Biochemist: The target is a bacterial HicA family toxin from a type II toxin-antitoxin system: MKIKEFIRRLKRAGVTFVAHRSGSSHHMAYRGQRKTPVPVHEGQDYDDQFLREICKHLGLDPREIVP

The starting binder is a nanobody: DVQLVESGGGLVQPGGSLRLSCAASGDISRFMATGWYRQAPGKQRELVATIILGDMAYYADSVKGRFTISRDNAKNTVYLQMNSLRPEDTAVYYCNAVRLDDSGELEDYWGQGTLVTVSS

Where do they meet?

Structural biologist: The site spans target strands carrying H26, M28 and P37, a helical surface with F50, I54 and H57, and loops around R21, S25 and Q44. Numbering runs sequentially along each chain, not by an antibody scheme. These structures and outcomes are all computed predictions, with no binding measured.

Biochemist: The first candidate has I52L and M56I in CDR2, with L100Q and E105I in CDR3. On the target, I52 touches P37, P39 and F50; M56 meets E53, I54 and H57; L100 meets M28 and K35; and E105 hydrogen-bonds to R21's backbone. Does binding improve?

Structural biologist: Yes, predicted binding improves, and this becomes the parent sequence. L52 touches target P37, F50 and I54, while I56 meets F50, E53 and H57. Q100 hydrogen-bonds to Y30 and K35, and I105 rests against H20 and R21. Hydrophobic chains on the helix and an amide beside polar groups plausibly help, but no swap earns individual credit.

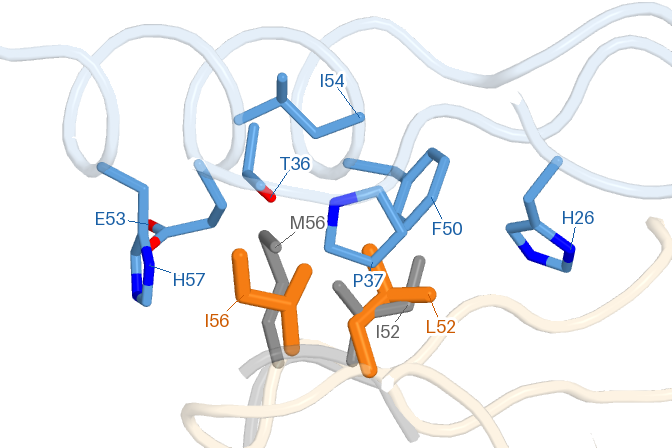
M56I and I52L near target P37, F50 and H57, with old side chains gray, new ones orange and target residues blue. Each close-up shows one of several predicted models, with close polar atoms joined by dashes; some don't hold up in repeat predictions, and the text doesn't count them.

Biochemist: Next come I105Y and E107D in CDR3. I105 touches target H20 and R21, and E107 forms a salt bridge with R21. Is that bad news for binding?

Structural biologist: No, the prediction is neutral, so the parent sequence stays. Y105 adds target A19 to its neighbors, and D107 keeps the bridge. This loop seems to tolerate a larger side chain alongside a shorter acid.

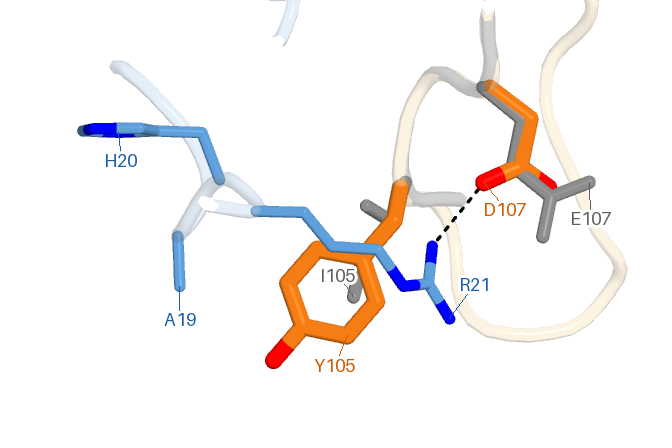
I105Y and E107D beside target A19, H20 and R21.

Biochemist: I56R replaces the isoleucine on the target helix, and D108G removes a CDR3 aspartate that hydrogen-bonds to target S25. Sum up the consequence.

Structural biologist: Reduced binding is predicted. R56 finds no stable partner, and G108 only grazes target S24 and S25. The binder's framework also loses contacts with target H41. Both a charge beside a hydrophobic patch and the missing hydrogen bonds could contribute.

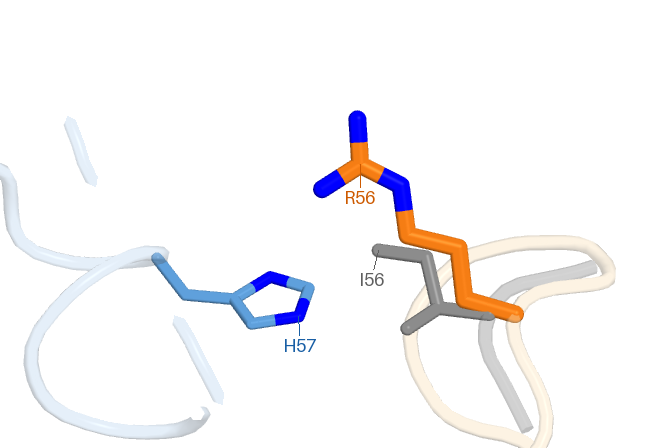
I56R near target H57, with the old binder laid onto the new pose.

Biochemist: Q100N and E107D shorten two side chains, one hydrogen-bonded to target Y30 and K35, the other paired with R21. Would binding be better or worse?

Structural biologist: Worse, by the prediction. D107 retains its salt bridge, but N100 merely brushes target M28 and Y30. Asparagine probably lacks the reach for glutamine's hydrogen bonds, though that swap isn't tested alone.

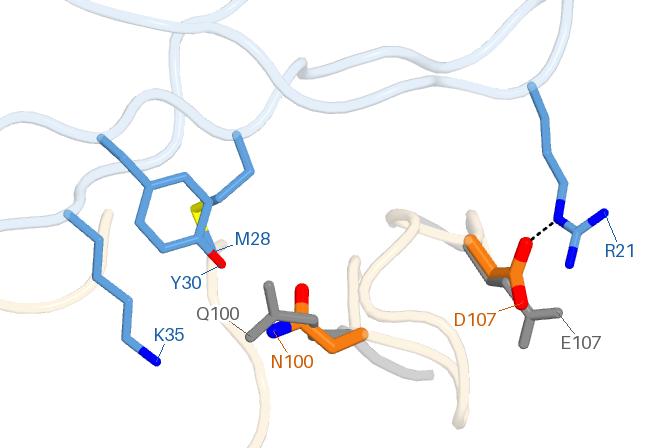
Q100N and E107D with target R21, M28, Y30 and K35.

Biochemist: D55S changes a CDR2 residue that has no lasting contact with the target. Does binding improve over the parent sequence?

Structural biologist: Yes, predicted binding improves greatly, and the swap is carried forward. S55 has no regular partner either, but nearby binder L53 gains contacts with target T36, P37 and H57. The benefit looks indirect: removing the charge may let CDR2 settle more closely.

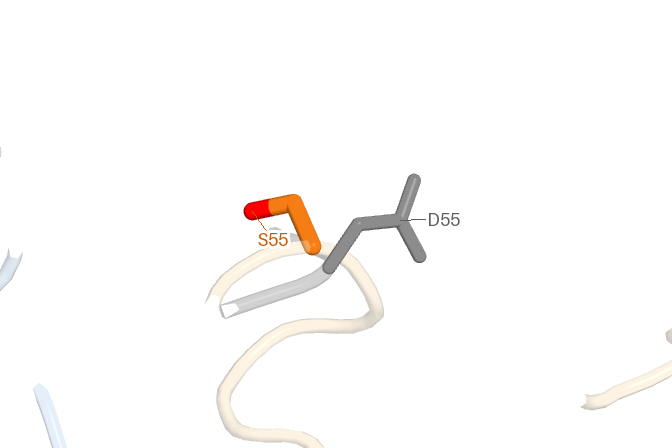
D55S, with no target residue close enough to draw.

Biochemist: Now take Y58F in CDR2 with N96S, V98T and D101E in CDR3. Y58 hydrogen-bonds to target Q44 and the D45 backbone while lying against Y46 and F50. N96 skims target S25 and H26, V98 touches H26, and D101 pairs with R21. Does binding suffer?

Structural biologist: Yes, it is expected to suffer. F58 keeps the aromatic contacts without the hydrogen bonds, S96 and E101 have no consistent partners, and T98 hydrogen-bonds to target S25. Losing the tyrosine hydroxyl and a salt bridge may outweigh that gain.

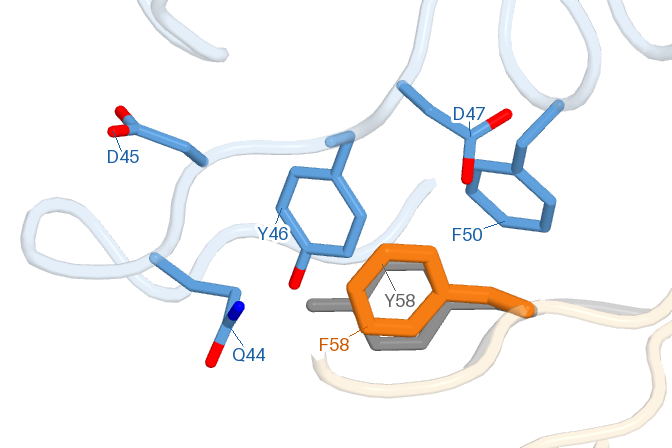
Y58F among target Q44, D45, Y46 and F50.

Biochemist: Y58M replaces that same tyrosine, and D108Y replaces the aspartate hydrogen-bonded to target S24 and S25. What is the net effect?

Structural biologist: Sharply reduced binding, as modelled. M58 still meets target Y46 and F50 but makes no hydrogen bonds. Y108 lies against target S25 and bonds to the H26 backbone instead, while binder D101 loses its salt bridge. Polar anchoring seems disrupted in two places.

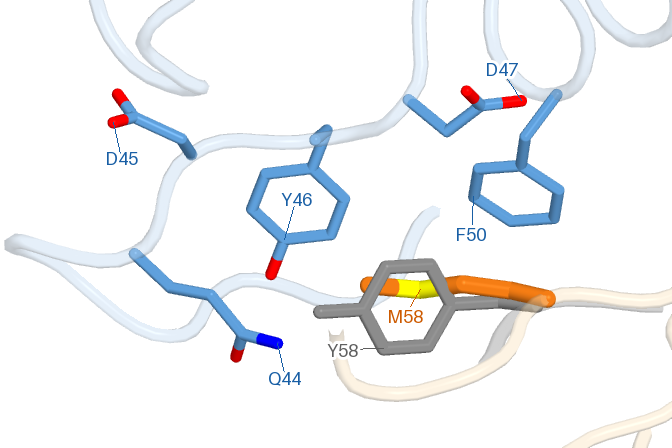
Y58M among target Q44, D45, Y46 and F50.

Biochemist: Consider T50A, A57D, V98H and D101Y. In CDR2, T50 and A57 lightly touch target H26 and F50, respectively. V98 sits against target H26, and D101 pairs with R21. Better or worse?

Structural biologist: Far worse in the prediction, which cannot place the binder reliably. There are therefore no trustworthy new contacts to explain the result or single out a swap.

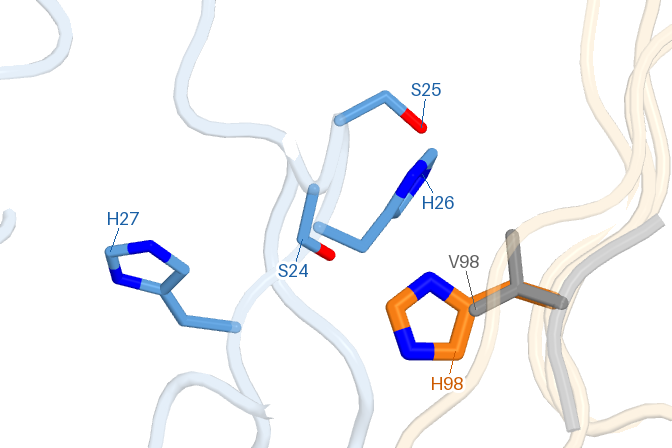
V98H with target S24, S25, H26 and H27.

Biochemist: I105A alone trims the side chain resting on target H20 and R21. Is binding improved?

Structural biologist: No, predicted binding declines. A105 only just reaches target R21. Since isoleucine and tyrosine both cover this loop, the position probably needs more bulk than a methyl group offers.

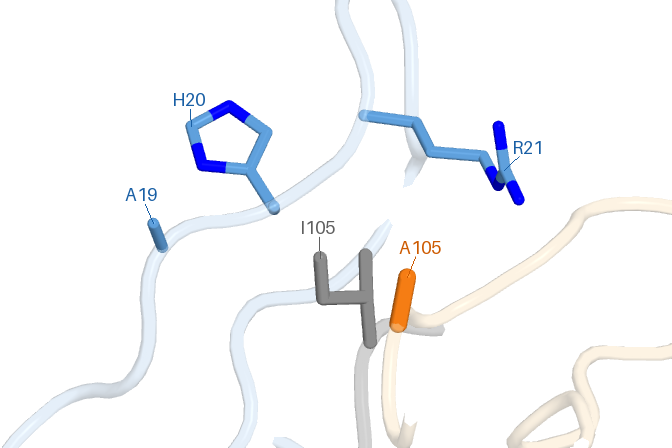
I105A beside target A19, H20 and R21.

Biochemist: L53I changes the CDR2 leucine that contacts target T36, P37 and H57. Is that bad news?

Structural biologist: Yes, modelled binding suffers. I53 keeps just a glancing contact with target P37, and binder D108 loses its bond to target S24. The two side chains are similarly hydrophobic, so shape likely matters: isoleucine branches nearer the backbone and seems to fill this spot less well.

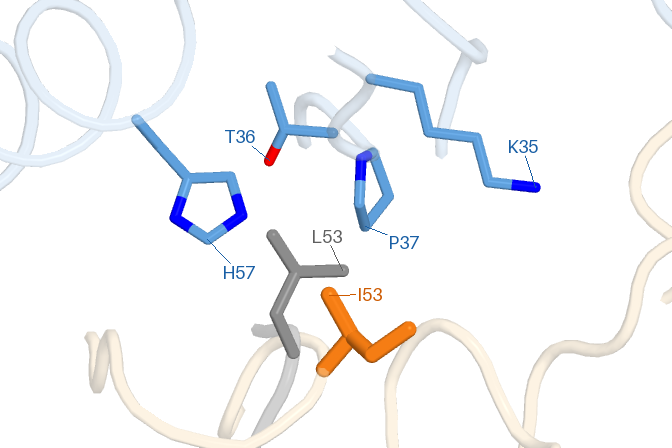
L53I near target T36, P37 and H57.

Biochemist: Another candidate combines L52F, N96Y, Q100I and L106Y. On the target, L52 meets P37, F50 and I54; N96 skims S25 and H26; Q100 bonds to Y30 and K35; and CDR3's L106 lies across H26, H27 and M28. Sum up the effect.

Structural biologist: Greatly reduced binding is predicted, with no dependable bound arrangement. Three added rings might crowd the interface, and isoleucine lacks glutamine's amide, but there are no reliable contacts to support either idea.

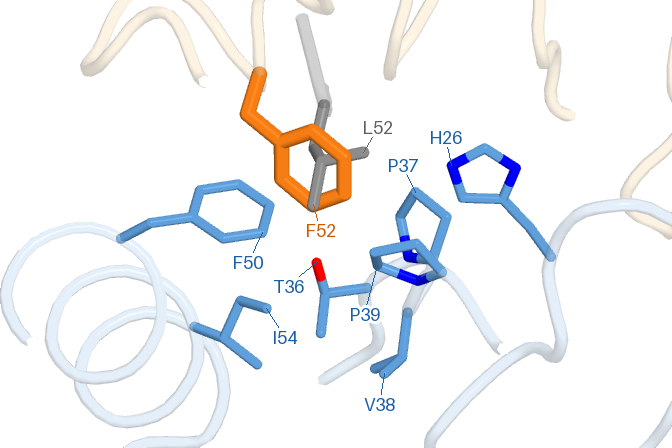
L52F with target P37, P39, F50 and I54.

Biochemist: L52P and L53T replace both leucines lying between target P37 and the helix. Would this bind better or worse?

Structural biologist: Much worse, as computed. P52 retains only target F50, and T53 hardly reaches P37 or H57. New hydrogen bonds from binder T50 and the G54 backbone don't rescue it. The smaller residues probably leave hydrophobic surface uncovered, and proline may distort the loop.

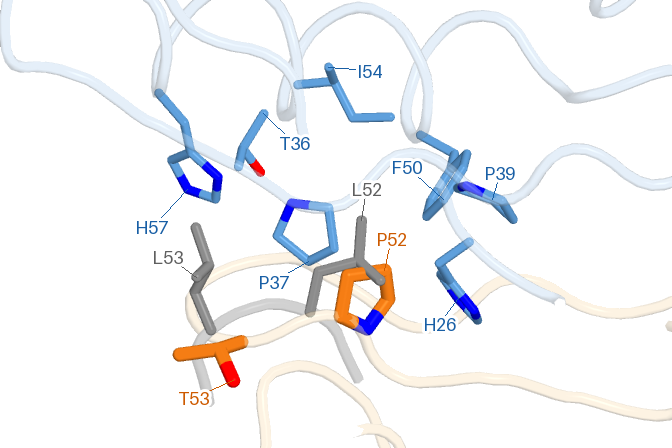
L52P and L53T near target P37, F50, I54 and H57.

Biochemist: What about M32Q in CDR1, with N96L, Q100W and E107Q? On the target, M32 touches M28, K35 and P37; N96 grazes S25 and H26; Q100 meets M28 and bonds to Y30 and K35; and E107 pairs with R21. Does binding improve?

Structural biologist: No, predicted binding falls steeply. Q32 and W100 contact only target M28, L96 remains marginal, and neutral Q107 cannot form the salt bridge. Lost polar bonds and thinner coverage of the strands plausibly add up.

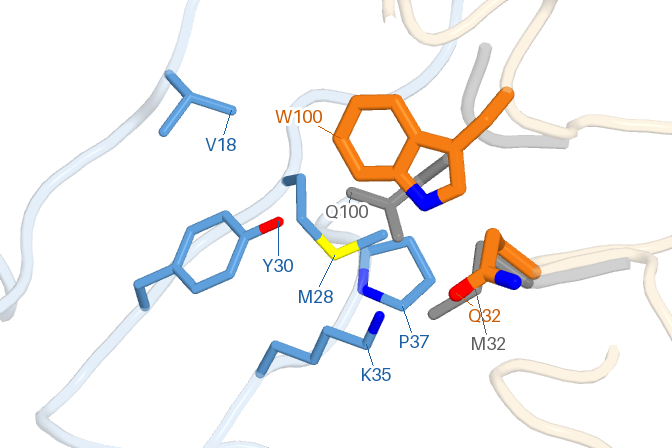
Q100W and M32Q around target M28, Y30, K35 and P37.

Biochemist: A57I and Y59I alter CDR2 residues that only brush target F50 and D47, respectively. Is that bad for binding?

Structural biologist: No, it's good news: predicted binding rises, and both swaps join the parent sequence. The isoleucines still make only those faint contacts. Binder I56 gains target I54, and the backbone of framework R45 hydrogen-bonds to target H41 as framework Y37 loses its bond there. A subtle repositioning is possible, but the contacts don't clearly explain the gain.

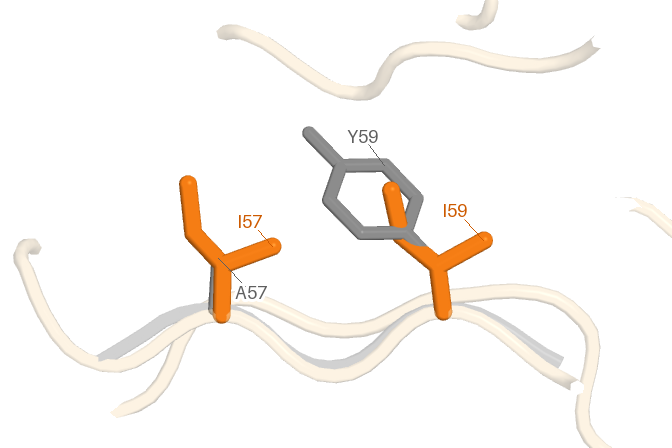
A57I and Y59I, with no target residue near enough to draw.

Biochemist: Take L52I, L53V, I56Y and E107D. The leucines flank target P37, I56 covers target F50, E53, I54 and H57, and E107 pairs with R21. What is the consequence?

Structural biologist: Strongly reduced binding is expected. I52 loses target I54, and V53 just skims H57. Y56 keeps the helix contacts and adds a hydrogen bond to target T36, while D107 holds its bridge. The weak contact at 53 echoes L53I, suggesting again that branching near the backbone fits poorly, though the other swaps may contribute.

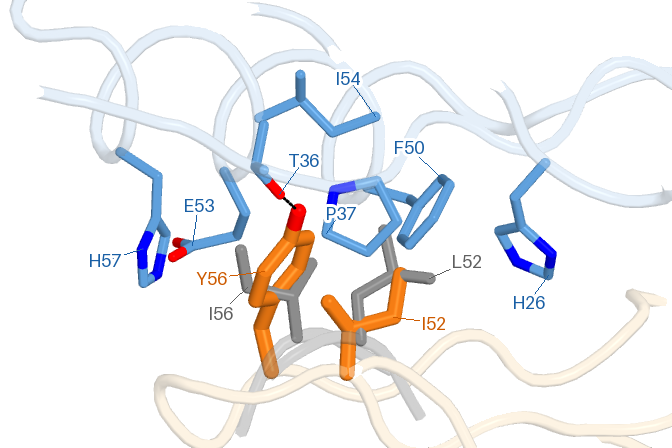
I56Y and L52I near target T36, P37, F50 and I54.

Biochemist: Now combine L53I, Y58L, Q100P and D101H. On the target, L53 meets T36, P37 and H57; Y58 engages Q44, Y46 and F50; Q100 reaches M28, Y30 and K35; and D101 pairs with R21. Better or worse?

Structural biologist: Far worse, according to the prediction. I53 retains only target P37, L58 loses the hydrogen bond to Q44, and P100 and H101 make no lasting contacts. Binder E107 loses its salt bridge too, so CDR2 and CDR3 probably loosen together.

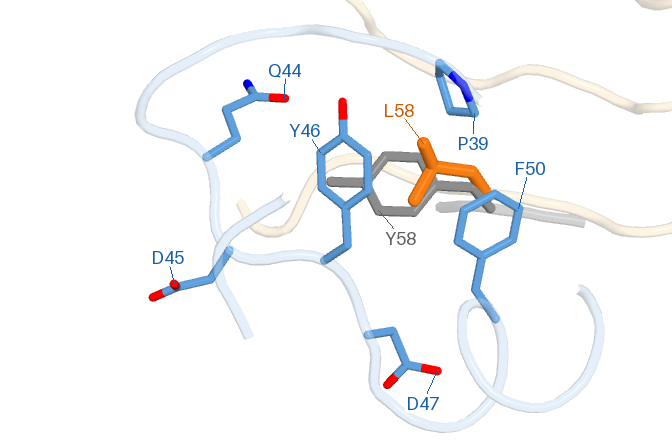
Y58L among target Q44, Y46 and F50.

Biochemist: Which design comes out best overall?

Structural biologist: The one carrying I52L, D55S, M56I, A57I, Y59I, L100Q and E105I. It has a confidently modelled interface and is predicted to bind far better than the start: DVQLVESGGGLVQPGGSLRLSCAASGDISRFMATGWYRQAPGKQRELVATILLGSIIYIADSVKGRFTISRDNAKNTVYLQMNSLRPEDTAVYYCNAVRQDDSGILEDYWGQGTLVTVSS

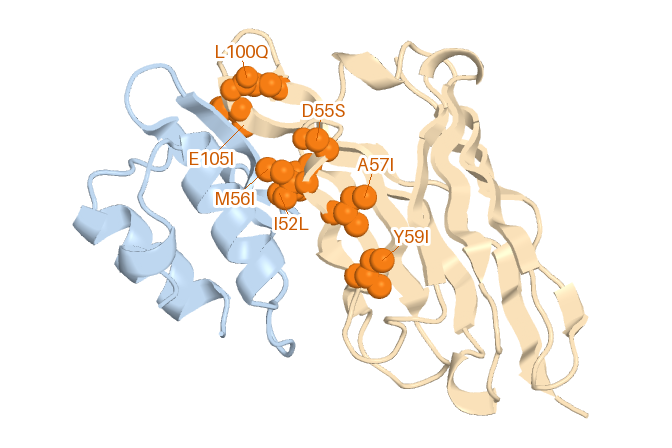
The whole final complex, with the target pale blue, the binder pale orange and side chains that differ from the start as orange spheres.

Biochemist: So what does this target want from a binder?

Structural biologist: The predictions favor a hydrophobic CDR2, with L52, L53 and I56 covering target P37 and the helix, and Y58 supplying both a ring and a hydroxyl. They prefer serine to aspartate at binder position 55, and favor isoleucines at 57 and 59 as a pair.

In CDR3, they favor a long amide at 100 for target Y30 and K35, acids at 101 and 107 for R21, bulk at 105, and aspartate at 108 for S24 and S25. Binder M32 and L106 cover the strands, while framework R45, L47 and K64 hold the target loop from H41 to D47.

They argue against isoleucine at 53 and alanine at 105, each tested alone. Combinations that strip away hydrogen bonds and salt bridges, introduce proline or add several large rings also fare poorly.